Case Study: A Three-Helix Minibinder Against an SAP Domain-Containing Protein

The target is an SAP domain-containing protein from Staphylococcus, and the sequence shown may be only one domain of it.

Target sequence: MNLNTDDLITLHTNINRQVGKEIFPSGLRAYGEKSILKSIQKLIEDDKLVIKKDVENSLNYFTVSQLRELLKNNNLPISGTKPKLIQRVKENFGSIQNIELPSYYDATDEGIFLIRDTKYLMHFITSWDHISYKQAFYIAEHYIDNTCEDKILAIYDYKLSKKDNNNDLMAIYRALWVLLQS
Starting binder sequence: EEDPFEVIKERLEDFLRKFEDGDGSIEDAKEFFKEFSDILKDFGPDDMVKIIRLLIKIFRVLRRNQS

The predicted pose of the binder on its target:
């Protein structure tokens, strides 16, 4: 497919996130709003994400202040915790007019499978073991069986087969130590 | 004494067998890692690869048993 590593990271960070509040991990690279939205559009066109809007889930994206304003404007009590406010809106939804529910991103069945299959990337976005997330993706796509249960360890095993030098080998050793700690 | 690589290799193979038999713990693996980290860096690349590959086998057993 035409999804690159930044599209895949965008999938992981925007599932169950409100439309209009899209995110990409800060500090990883410069990836502006246009790039994020382009990745999301690719994910929707490739049937990995879908935009949803429904009473059951959309209310979670309101703030407490927004929920209270909505209730107040419809002469309903504004007391209680956020879950209580959400439930009150749900119970009275038929009588609340002109509510504009937030839209959010959800994974399709294919998106859930892709998230599971590419979860290893999220390990390598914070790793300091001389293996970038782009290198990890390249290795996984070209040298590792797509049925492999533990792609993180398979990527380290592959890098061992390339025998670079003691410093690179010690970096892998330290990365395994860090992985063991988690 | 004799070859430090053979000492470490033999201990790691014993440790792997312990894990395969269900007697190993993650705390044991952590202490083992800490104990040999300084010695490992003095080995040549070929020996380091062999030792690290044994560690990956241990980790694979550990992560399978935990998940």
């Amino acid at each position: 497919m035409n999804l690159n590593t930044d599209d895949l990271i965008t999938l992981h960070t925007n599932i169950n996130r409100q439309v209009g509040k899209e995110i990409f991990p800060s500090g990883l690279r410069a990836y502006g709003e246009k790039s994020i939205l382009k990745s999301i559009q690719k994910l929707i066109e490739d049937d990995k994400l879908v935009i949803k809007k429904d009473v059951e889930n959309s209310l979670n994206y309101f703030t407490v202040s927004q929920l209270r304003e909505l209730l107040k404007n419809n002469n309903l009590p504004i007391s209680g915790t956020k879950p209580k406010l959400i439930q009150r809106v749900k119970e009275n939804f038929g009588s609340i007019q002109n509510i504009e529910l937030p839209s959010y991103y959800d994974a399709t069945d294919e998106g859930i499978f892709l998230i599971r299959d590419t979860k290893y990337l999220m390990h390598f976005i914070t790793s300091w073991d001389h293996i970038s997330y782009k290198q990890a993706f390249y290795i996984a796509e070209h040298y590792i069986d797509n049925t492999c249960e533990d792609k993180i360890l398979a990527i380290y095993d592959y890098k061992l087969s390339k025998k670079d030098n003691n410093n690179d080998l010690m970096a892998i050793y330290r990365a395994l130590w860090v992985l063991l700690q988690s | 004494e004799e070859d430090p690589f053979e000492v470490i290799k033999e201990r790691l193979e014993d440790f792997l067998r312990k894990f395969e038999d269900g007697d190993g713990s993650i705390e044991d693996a952590k202490e083992f890692f800490k104990e040999f980290s300084d010695i490992l860096k003095d080995f040549g690349p070929d020996d380091m690869v062999k030792i690290i590959r044994l560690l990956i086998k241990i980790f694979r057993v550990l992560r399978r048993n935990q998940s």

Every structure and every binding effect described here is computed, not measured in a laboratory.

1. The first step makes two swaps in the starting design, F33L + M48V. Binder Phe33, on helix 2, lies against the target's Tyr173, Leu176 and Trp177, and its backbone hydrogen-bonds to Tyr173. Binder Met48, on helix 3, touches the target's Asn166, Leu169 and Met170. F33L + M48V is predicted to be binding-neutral, so the starting design remains the running best. Leu33 keeps the backbone hydrogen bond but touches only Trp177, and Val48 keeps only Leu169. Binder Ile26 also loses its contact with the target's Leu180. Both new side chains are smaller but still nonpolar, which may be why the thinner contact costs so little.

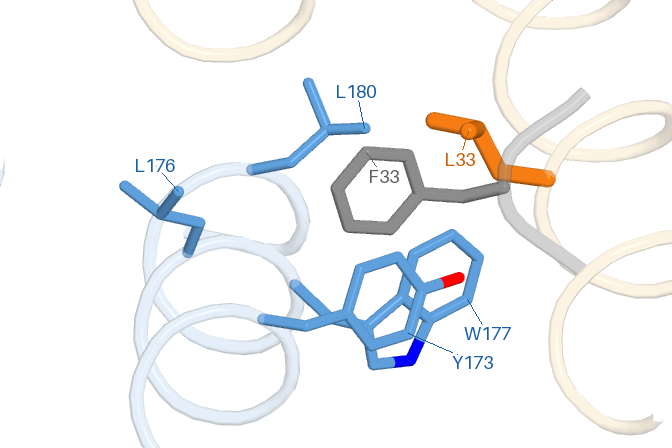
Close-up of F33L near the target's Tyr173, Leu176, Trp177 and Leu180, with the old side chain in gray, the new one in orange and the target's residues in blue. In every panel, a dashed line is a polar contact in that particular model; the description keeps to bonds found in a majority of the models.

2. The next step is R63K, near the end of helix 3. Binder Arg63 forms a salt bridge with the target's Asp150 and rests against Leu153 and Leu179. Against the target, the R63K form is expected to perform on a par with the running best, which stays unchanged. Lys63 keeps the salt bridge to Asp150 but no longer touches the two leucines. Both side chains are long and positively charged, so the likely reason for the even result is that the main attraction, to an acidic residue, survives.

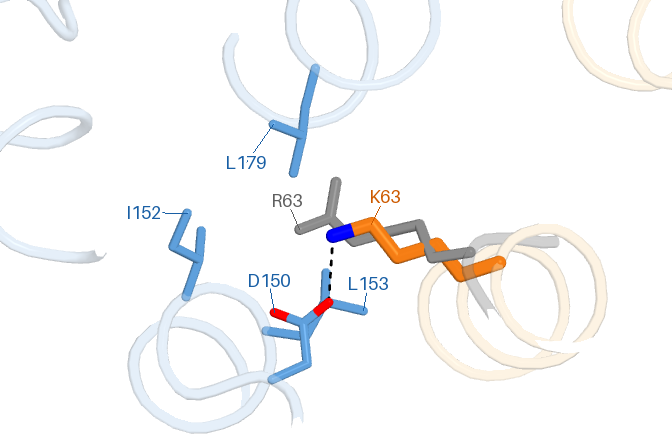
Close-up of R63K with the target's Asp150, Ile152, Leu153 and Leu179.

3. This step is L55M, in the middle of helix 3. Binder Leu55 has one listed contact, with the target's Tyr173. L55M binding outlook: likely neutral, according to the model, and the swap is not carried forward. Met55 touches the same tyrosine. Leucine and methionine are both nonpolar and similar in size, so the aromatic ring probably meets much the same kind of surface either way.

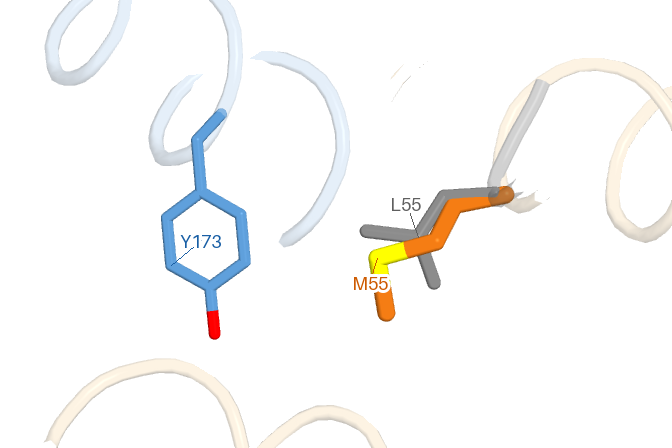
Close-up of L55M beside the target's Tyr173.

4. The swap here is I52L, one helical turn before position 56. Binder Ile52 sits against the target's Leu160, Leu169 and Tyr173, a nonpolar patch. I52L seems to help binding, in the model's estimate, and it joins the running best. Leu52 touches the same three residues. The two side chains have the same atoms in a different branching pattern, so the contacts do not explain the gain. A better fit of shape is possible but is not shown.

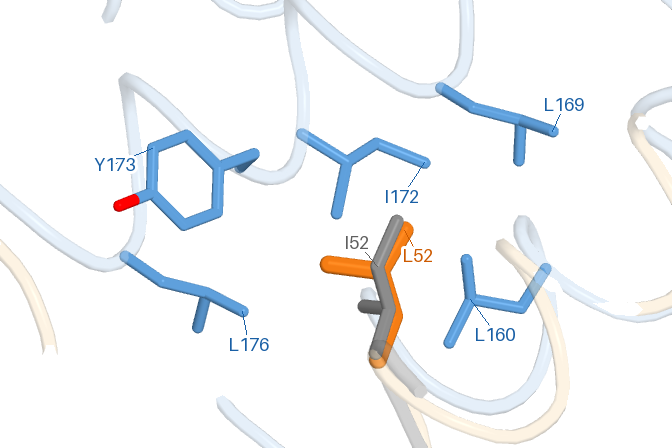
Close-up of I52L among the target's Leu160, Leu169, Ile172, Tyr173 and Leu176.

5. Two swaps come together in this step, F33V + V49R. In the running best, binder Phe33 touches the target's Tyr173, Leu176, Trp177 and Leu180 and makes its backbone hydrogen bond to Tyr173. Binder Val49, on helix 3, touches Leu160 and Leu169. The F33V + V49R variant is thought to leave this binder better able to bind the target, and both swaps are carried forward. Val33 keeps Tyr173 and Trp177 only, and its backbone hydrogen bond is absent from this model. The Arg49 side chain hydrogen-bonds to the backbone of the target's Lys162 and Lys163 and to Asn165 and Asn166, while lying against Lys163 and Leu169. Elsewhere, binder Pro45 gains Asn166, while Ile26 loses Leu180 and Arg60 loses Leu153. The new polar contacts with the target's loop may account for the gain, but the two swaps were not tested apart.

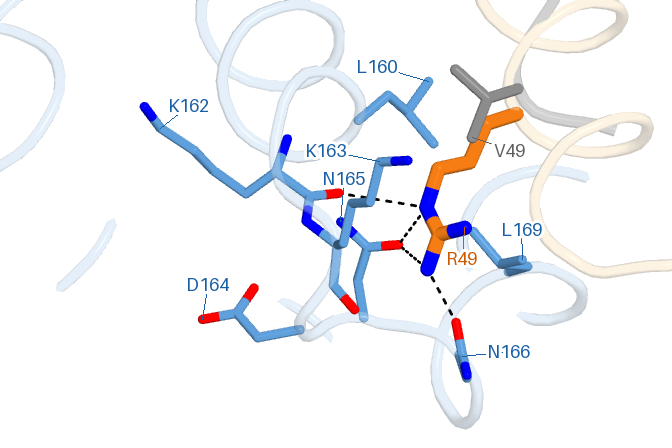
Close-up of V49R at the target's Leu160, Lys162, Lys163, Asp164, Asn165, Asn166 and Leu169.

6. The step is R64Q, at the tail of helix 3. Binder Arg64 forms a salt bridge with the target's Glu149. R64Q is predicted to be binding-neutral, and the running best keeps its arginine. Gln64 has no lasting contact with the target. Glutamine carries no charge, so the salt bridge is gone; that its loss costs nothing suggests it adds little here, perhaps because it lies at the edge of the interface.

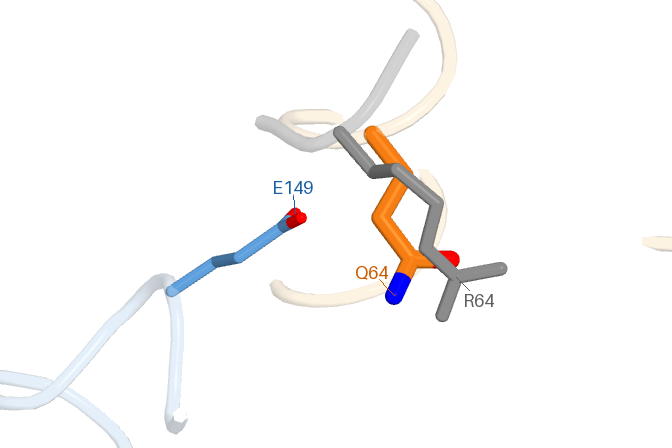
Close-up of R64Q near the target's Glu149.

7. The step is I56L, on helix 3. Binder Ile56 sits against the target's Tyr156, Asp157 and Leu176. Against the target, the I56L form is predicted to perform far worse than the running best, and it is dropped. Leu56 actually touches more of the target, adding Leu153 and Leu160 to the original three. Elsewhere, binder Lys30 loses Trp177, Arg49 loses its hydrogen bond to the backbone of Lys162, and Arg64 loses its salt bridge with Glu149. These small losses do not clearly explain so large a drop. The likeliest lesson is that a closely packed site can be sensitive to where a side chain branches, even when size and polarity stay the same.

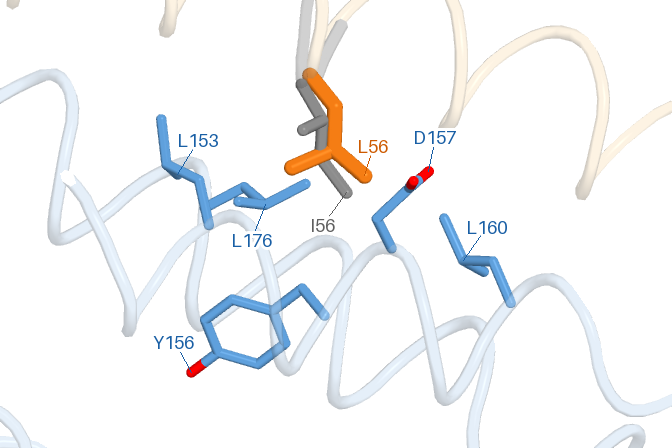
Close-up of I56L with the target's Leu153, Tyr156, Asp157, Leu160 and Leu176.

8. The step returns to position 63 with R63L. Binder Arg63 holds its salt bridge with the target's Asp150 and touches Leu153. R63L binding outlook: likely neutral, as modelled, and the running best stands. Leu63 makes only glancing contact with Asp150 and Leu153. Lys30 also loses Trp177, and Arg64 loses its salt bridge with Glu149. With the charge removed and no change in outlook, the attraction to Asp150 appears dispensable in this setting.

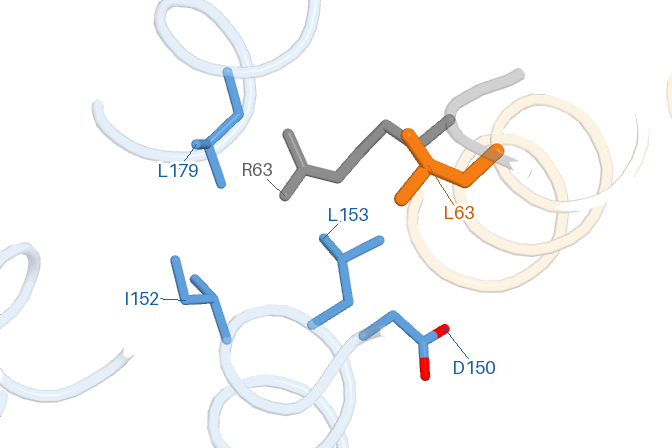
Close-up of R63L with the target's Asp150, Ile152, Leu153 and Leu179.

9. The swap is R60F, also on helix 3. Binder Arg60 only grazes the target's Leu153, Ala154 and Asp157. R60F seems to hurt binding, by prediction, and is not kept. Phe60 presses against Asp150 and Leu153. Several contacts shift elsewhere: Lys41 and Phe43 gain backbone hydrogen bonds to Asn166 and Pro45 gains Asp164, while Pro45 loses Asn166, Lys30 loses Trp177 and Arg49 loses its bond to the backbone of Lys162. One plausible reason for the loss is that an uncharged aromatic ring replaces a positive charge beside acidic residues.

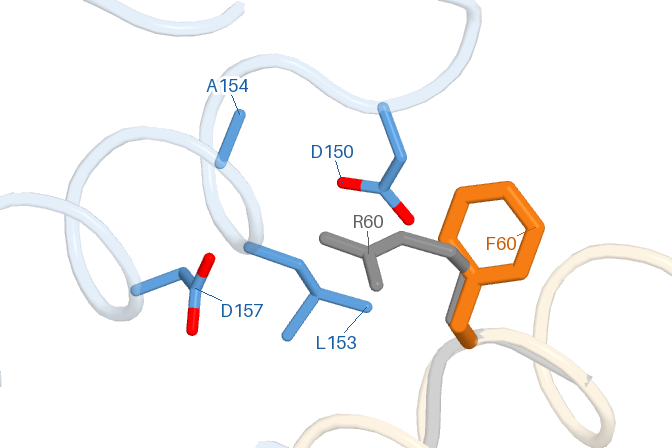
Close-up of R60F near the target's Asp150, Leu153, Ala154 and Asp157.

10. Two neighbors on helix 3 change together, L55A + I56T. Binder Leu55 touches the target's Tyr173, and binder Ile56 touches Tyr156, Asp157 and Leu176. The L55A + I56T variant is thought to leave this binder far less able to bind the target, and the running best is unchanged. The model gives no trustworthy placement for the variant, so its contacts cannot be read. Both swaps remove nonpolar bulk, and threonine adds a polar group, which probably weakens the nonpolar contact. The share owed to each swap is unknown.

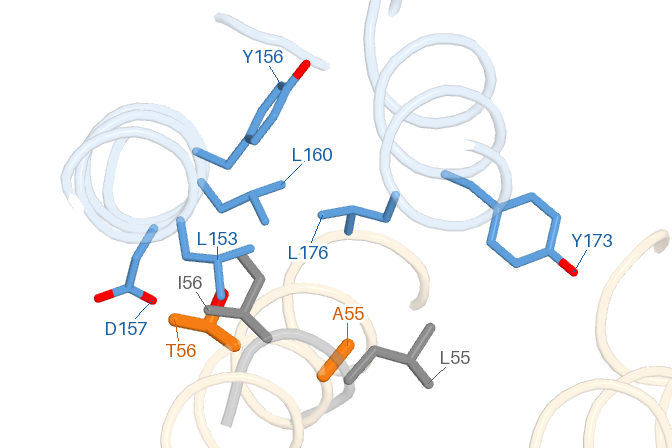
Close-up of L55A and I56T, with the variant laid onto the earlier design's pose, near the target's Leu153, Tyr156, Asp157, Leu160, Tyr173 and Leu176.

11. R63K is tried again, now in a binder that carries I52L, F33V and V49R. Binder Arg63 has its salt bridge with the target's Asp150 and touches Leu153. R63K is predicted to be binding-neutral in this setting too, and Arg63 stays. Lys63 keeps both the salt bridge and the contact with Leu153, while Lys30 loses Trp177. Preserving the positive charge preserves the local contacts, which fits the even result.

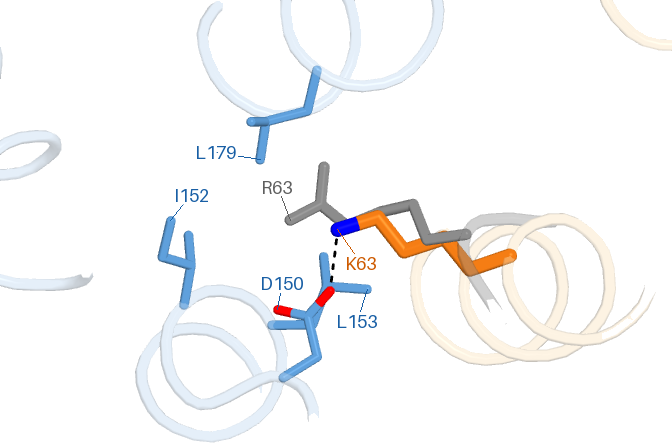
Close-up of R63K in the updated binder, with the target's Asp150, Ile152, Leu153 and Leu179.

12. The step is F59M, on the face of helix 3 that meets a leucine-rich part of the target. Binder Phe59 touches the target's Leu153, Leu176 and Leu180. Against the target, the F59M form is predicted to perform better than the running best, and it becomes the new one. Met59 keeps all three leucines and adds Leu179. Nearby, Val33 gains Leu180, Arg60 gains Leu153, and Leu55 trades Tyr173 for Leu176, while Lys30 loses Trp177. Methionine is nonpolar and more flexible than a rigid aromatic ring, so it may adapt better to a group of leucines.

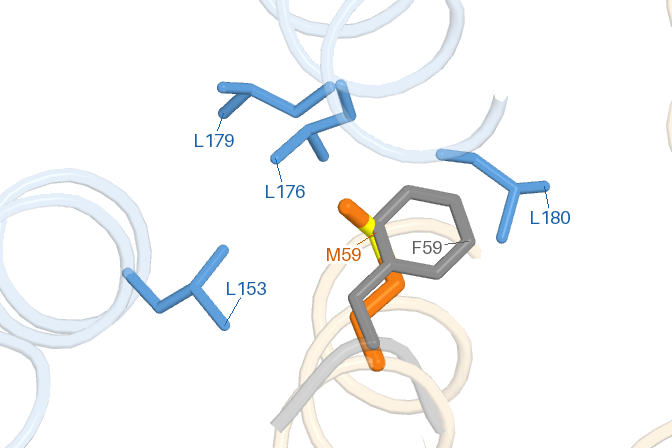
Close-up of F59M among the target's Leu153, Leu176, Leu179 and Leu180.

13. The step is K30R, on helix 2. Binder Lys30 touches the target's Leu180. K30R binding outlook: likely negative, by prediction, and lysine is retained. The Arg30 side chain gains hydrogen bonds to the backbone of Leu180 and Gln181 and touches both residues. The contacts therefore look richer while the outlook worsens, and they do not explain the result.

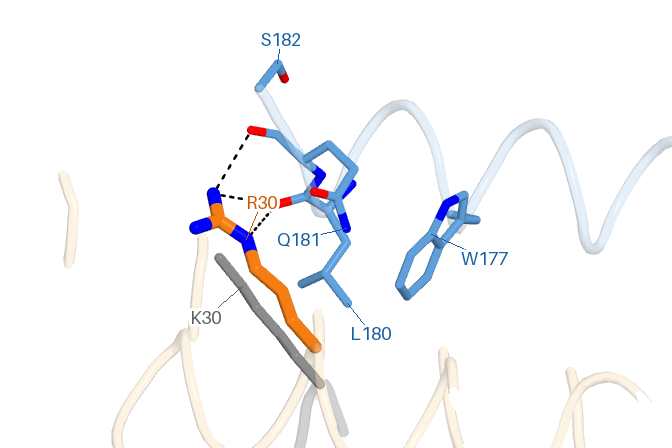
Close-up of K30R near the target's Trp177, Leu180, Gln181 and Ser182.

14. The swap is M59R. Binder Met59 now touches the target's Leu153, Leu176, Leu179 and Leu180. M59R seems to hurt binding badly, in the model's estimate, and is rejected. The whole binder shifts on the target, and Arg59 keeps only Leu179. Pro45 loses Asn166, Asp46 loses a salt bridge with Lys163, and Arg49 loses its hydrogen bond to the backbone of Lys162. A charged side chain is poorly suited to a cluster of leucines, which is the probable cause.

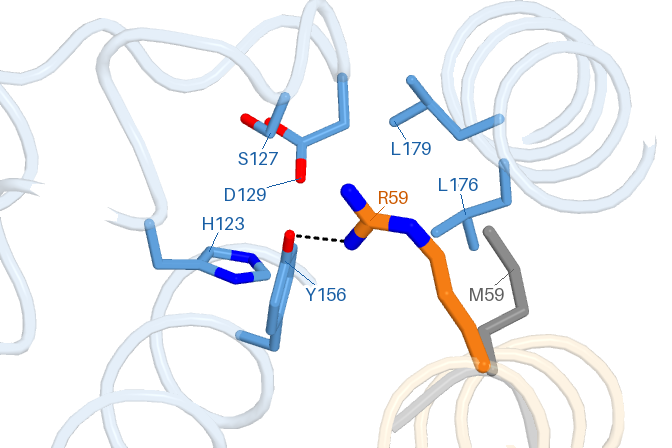
Close-up of M59R, with the old binder laid onto the new pose, near the target's His123, Ser127, Asp129, Tyr156, Leu176 and Leu179.

15. The step is I56H. Binder Ile56 still sits against the target's Tyr156, Asp157 and Leu176. The I56H variant is thought to leave this binder far less able to bind the target, so isoleucine stays. The model offers no dependable placement, and no new contacts can be described. Histidine is more polar than isoleucine, which probably makes it a poor replacement in this largely nonpolar contact.

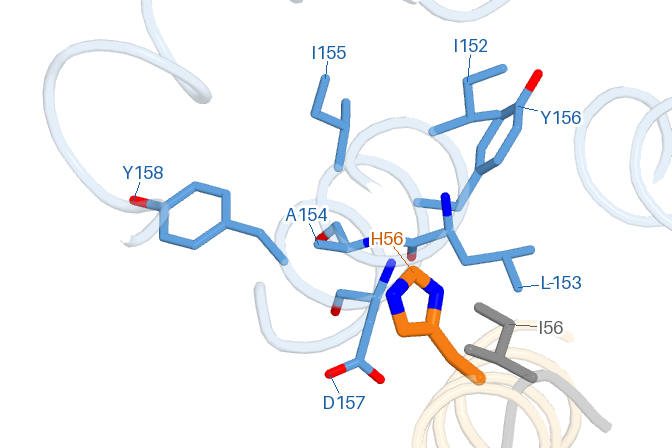
Close-up of I56H, with the variant laid onto the earlier design's pose, near the target's Ile152, Leu153, Ala154, Ile155, Tyr156, Asp157 and Tyr158.

16. The step is R49H. Binder Arg49 touches the target's Leu160, Lys163 and Leu169, and its side chain hydrogen-bonds to the backbone of Lys162 and Lys163 and to Asn165 and Asn166. R49H is predicted to be a large loss for binding, and arginine remains. His49 touches the same three residues but hydrogen-bonds only to the backbone of Leu160 and to Asn165. Leu40 also loses Met170. Histidine is shorter than arginine, so it probably cannot serve as much of the loop at once.

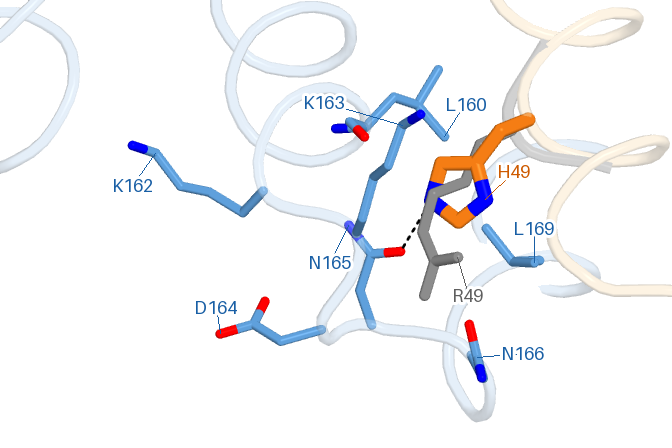
Close-up of R49H at the target's Leu160, Lys162, Lys163, Asp164, Asn165, Asn166 and Leu169.

17. Two swaps are made together, K30R + P45E. Binder Lys30 touches the target's Leu180, and binder Pro45, at the start of helix 3, touches Asn166. Against the target, the K30R + P45E form is predicted to perform far worse than the running best, and neither swap is kept. The Arg30 side chain hydrogen-bonds to the backbone of Leu180 and Gln181, while Glu45 touches Leu169 instead of Asn166. Leu40 loses Met170, and Arg49 loses its bonds to the backbone of Lys163 and to Asn165. Those lost loop contacts may contribute, but P45E was not tested alone.

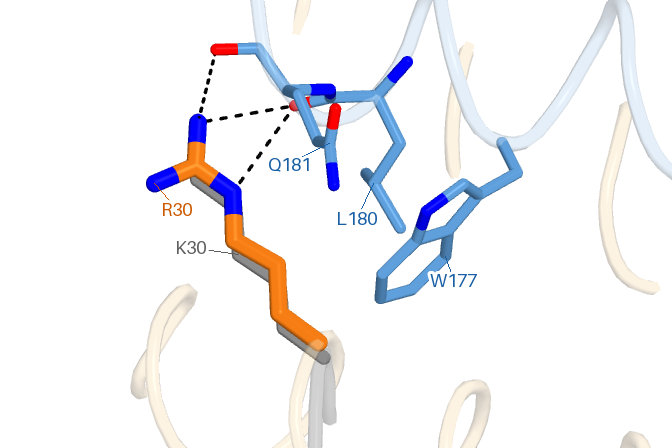
Close-up of K30R, from the step that also carries P45E, near the target's Trp177, Leu180 and Gln181.

The overall best is the design from step 12, which carries I52L, F33V, V49R and F59M. It is predicted to bind far better than the starting design.

Final binder sequence: EEDPFEVIKERLEDFLRKFEDGDGSIEDAKEFVKEFSDILKDFGPDDMRKILRLLIKIMRVLRRNQS

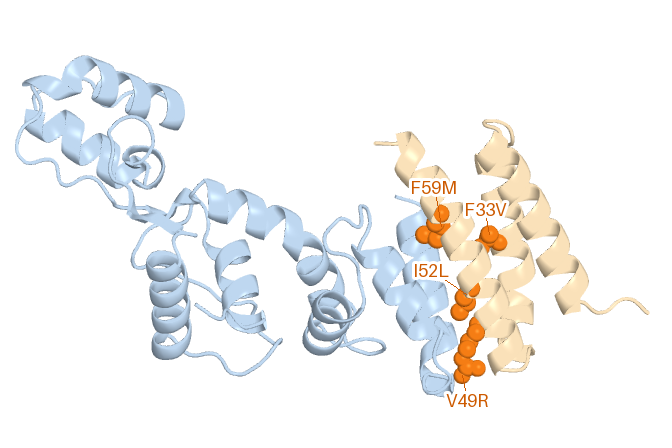
The whole final complex, with the target in pale blue, the binder in pale orange and the side chains that differ from the start shown as orange spheres.

What this target wants from a binder, as far as the predictions go, is a helix with a well-fitted nonpolar face and a polar arm at one end. Positions 52, 56 and 59 on helix 3 carry much of that face. The predictions favor leucine at 52 and isoleucine at 56, where leucine and histidine each fare far worse. At 59 they favor methionine over phenylalanine, and arginine is strongly disfavored among the target's leucines. Methionine is tolerated at 55; alanine there was tried only alongside I56T, so its own effect is open.

At 49, arginine suits the target's loop from Lys162 to Asn166, and histidine is a poor substitute. The gain over valine arrived together with F33V, so it cannot be assigned to arginine alone. For the same reason, the value of valine at 33 is unsettled.

At the edges, the predictions favor keeping lysine at 30 and arginine at 60 over the replacements tried. Positions 63 and 64 look forgiving, and their salt bridges seem to add little. Proline at 45 is best left alone until its replacement is tested separately. The broader caution is that more contacts do not guarantee a better prediction: I56L and K30R both gained some and still fell behind.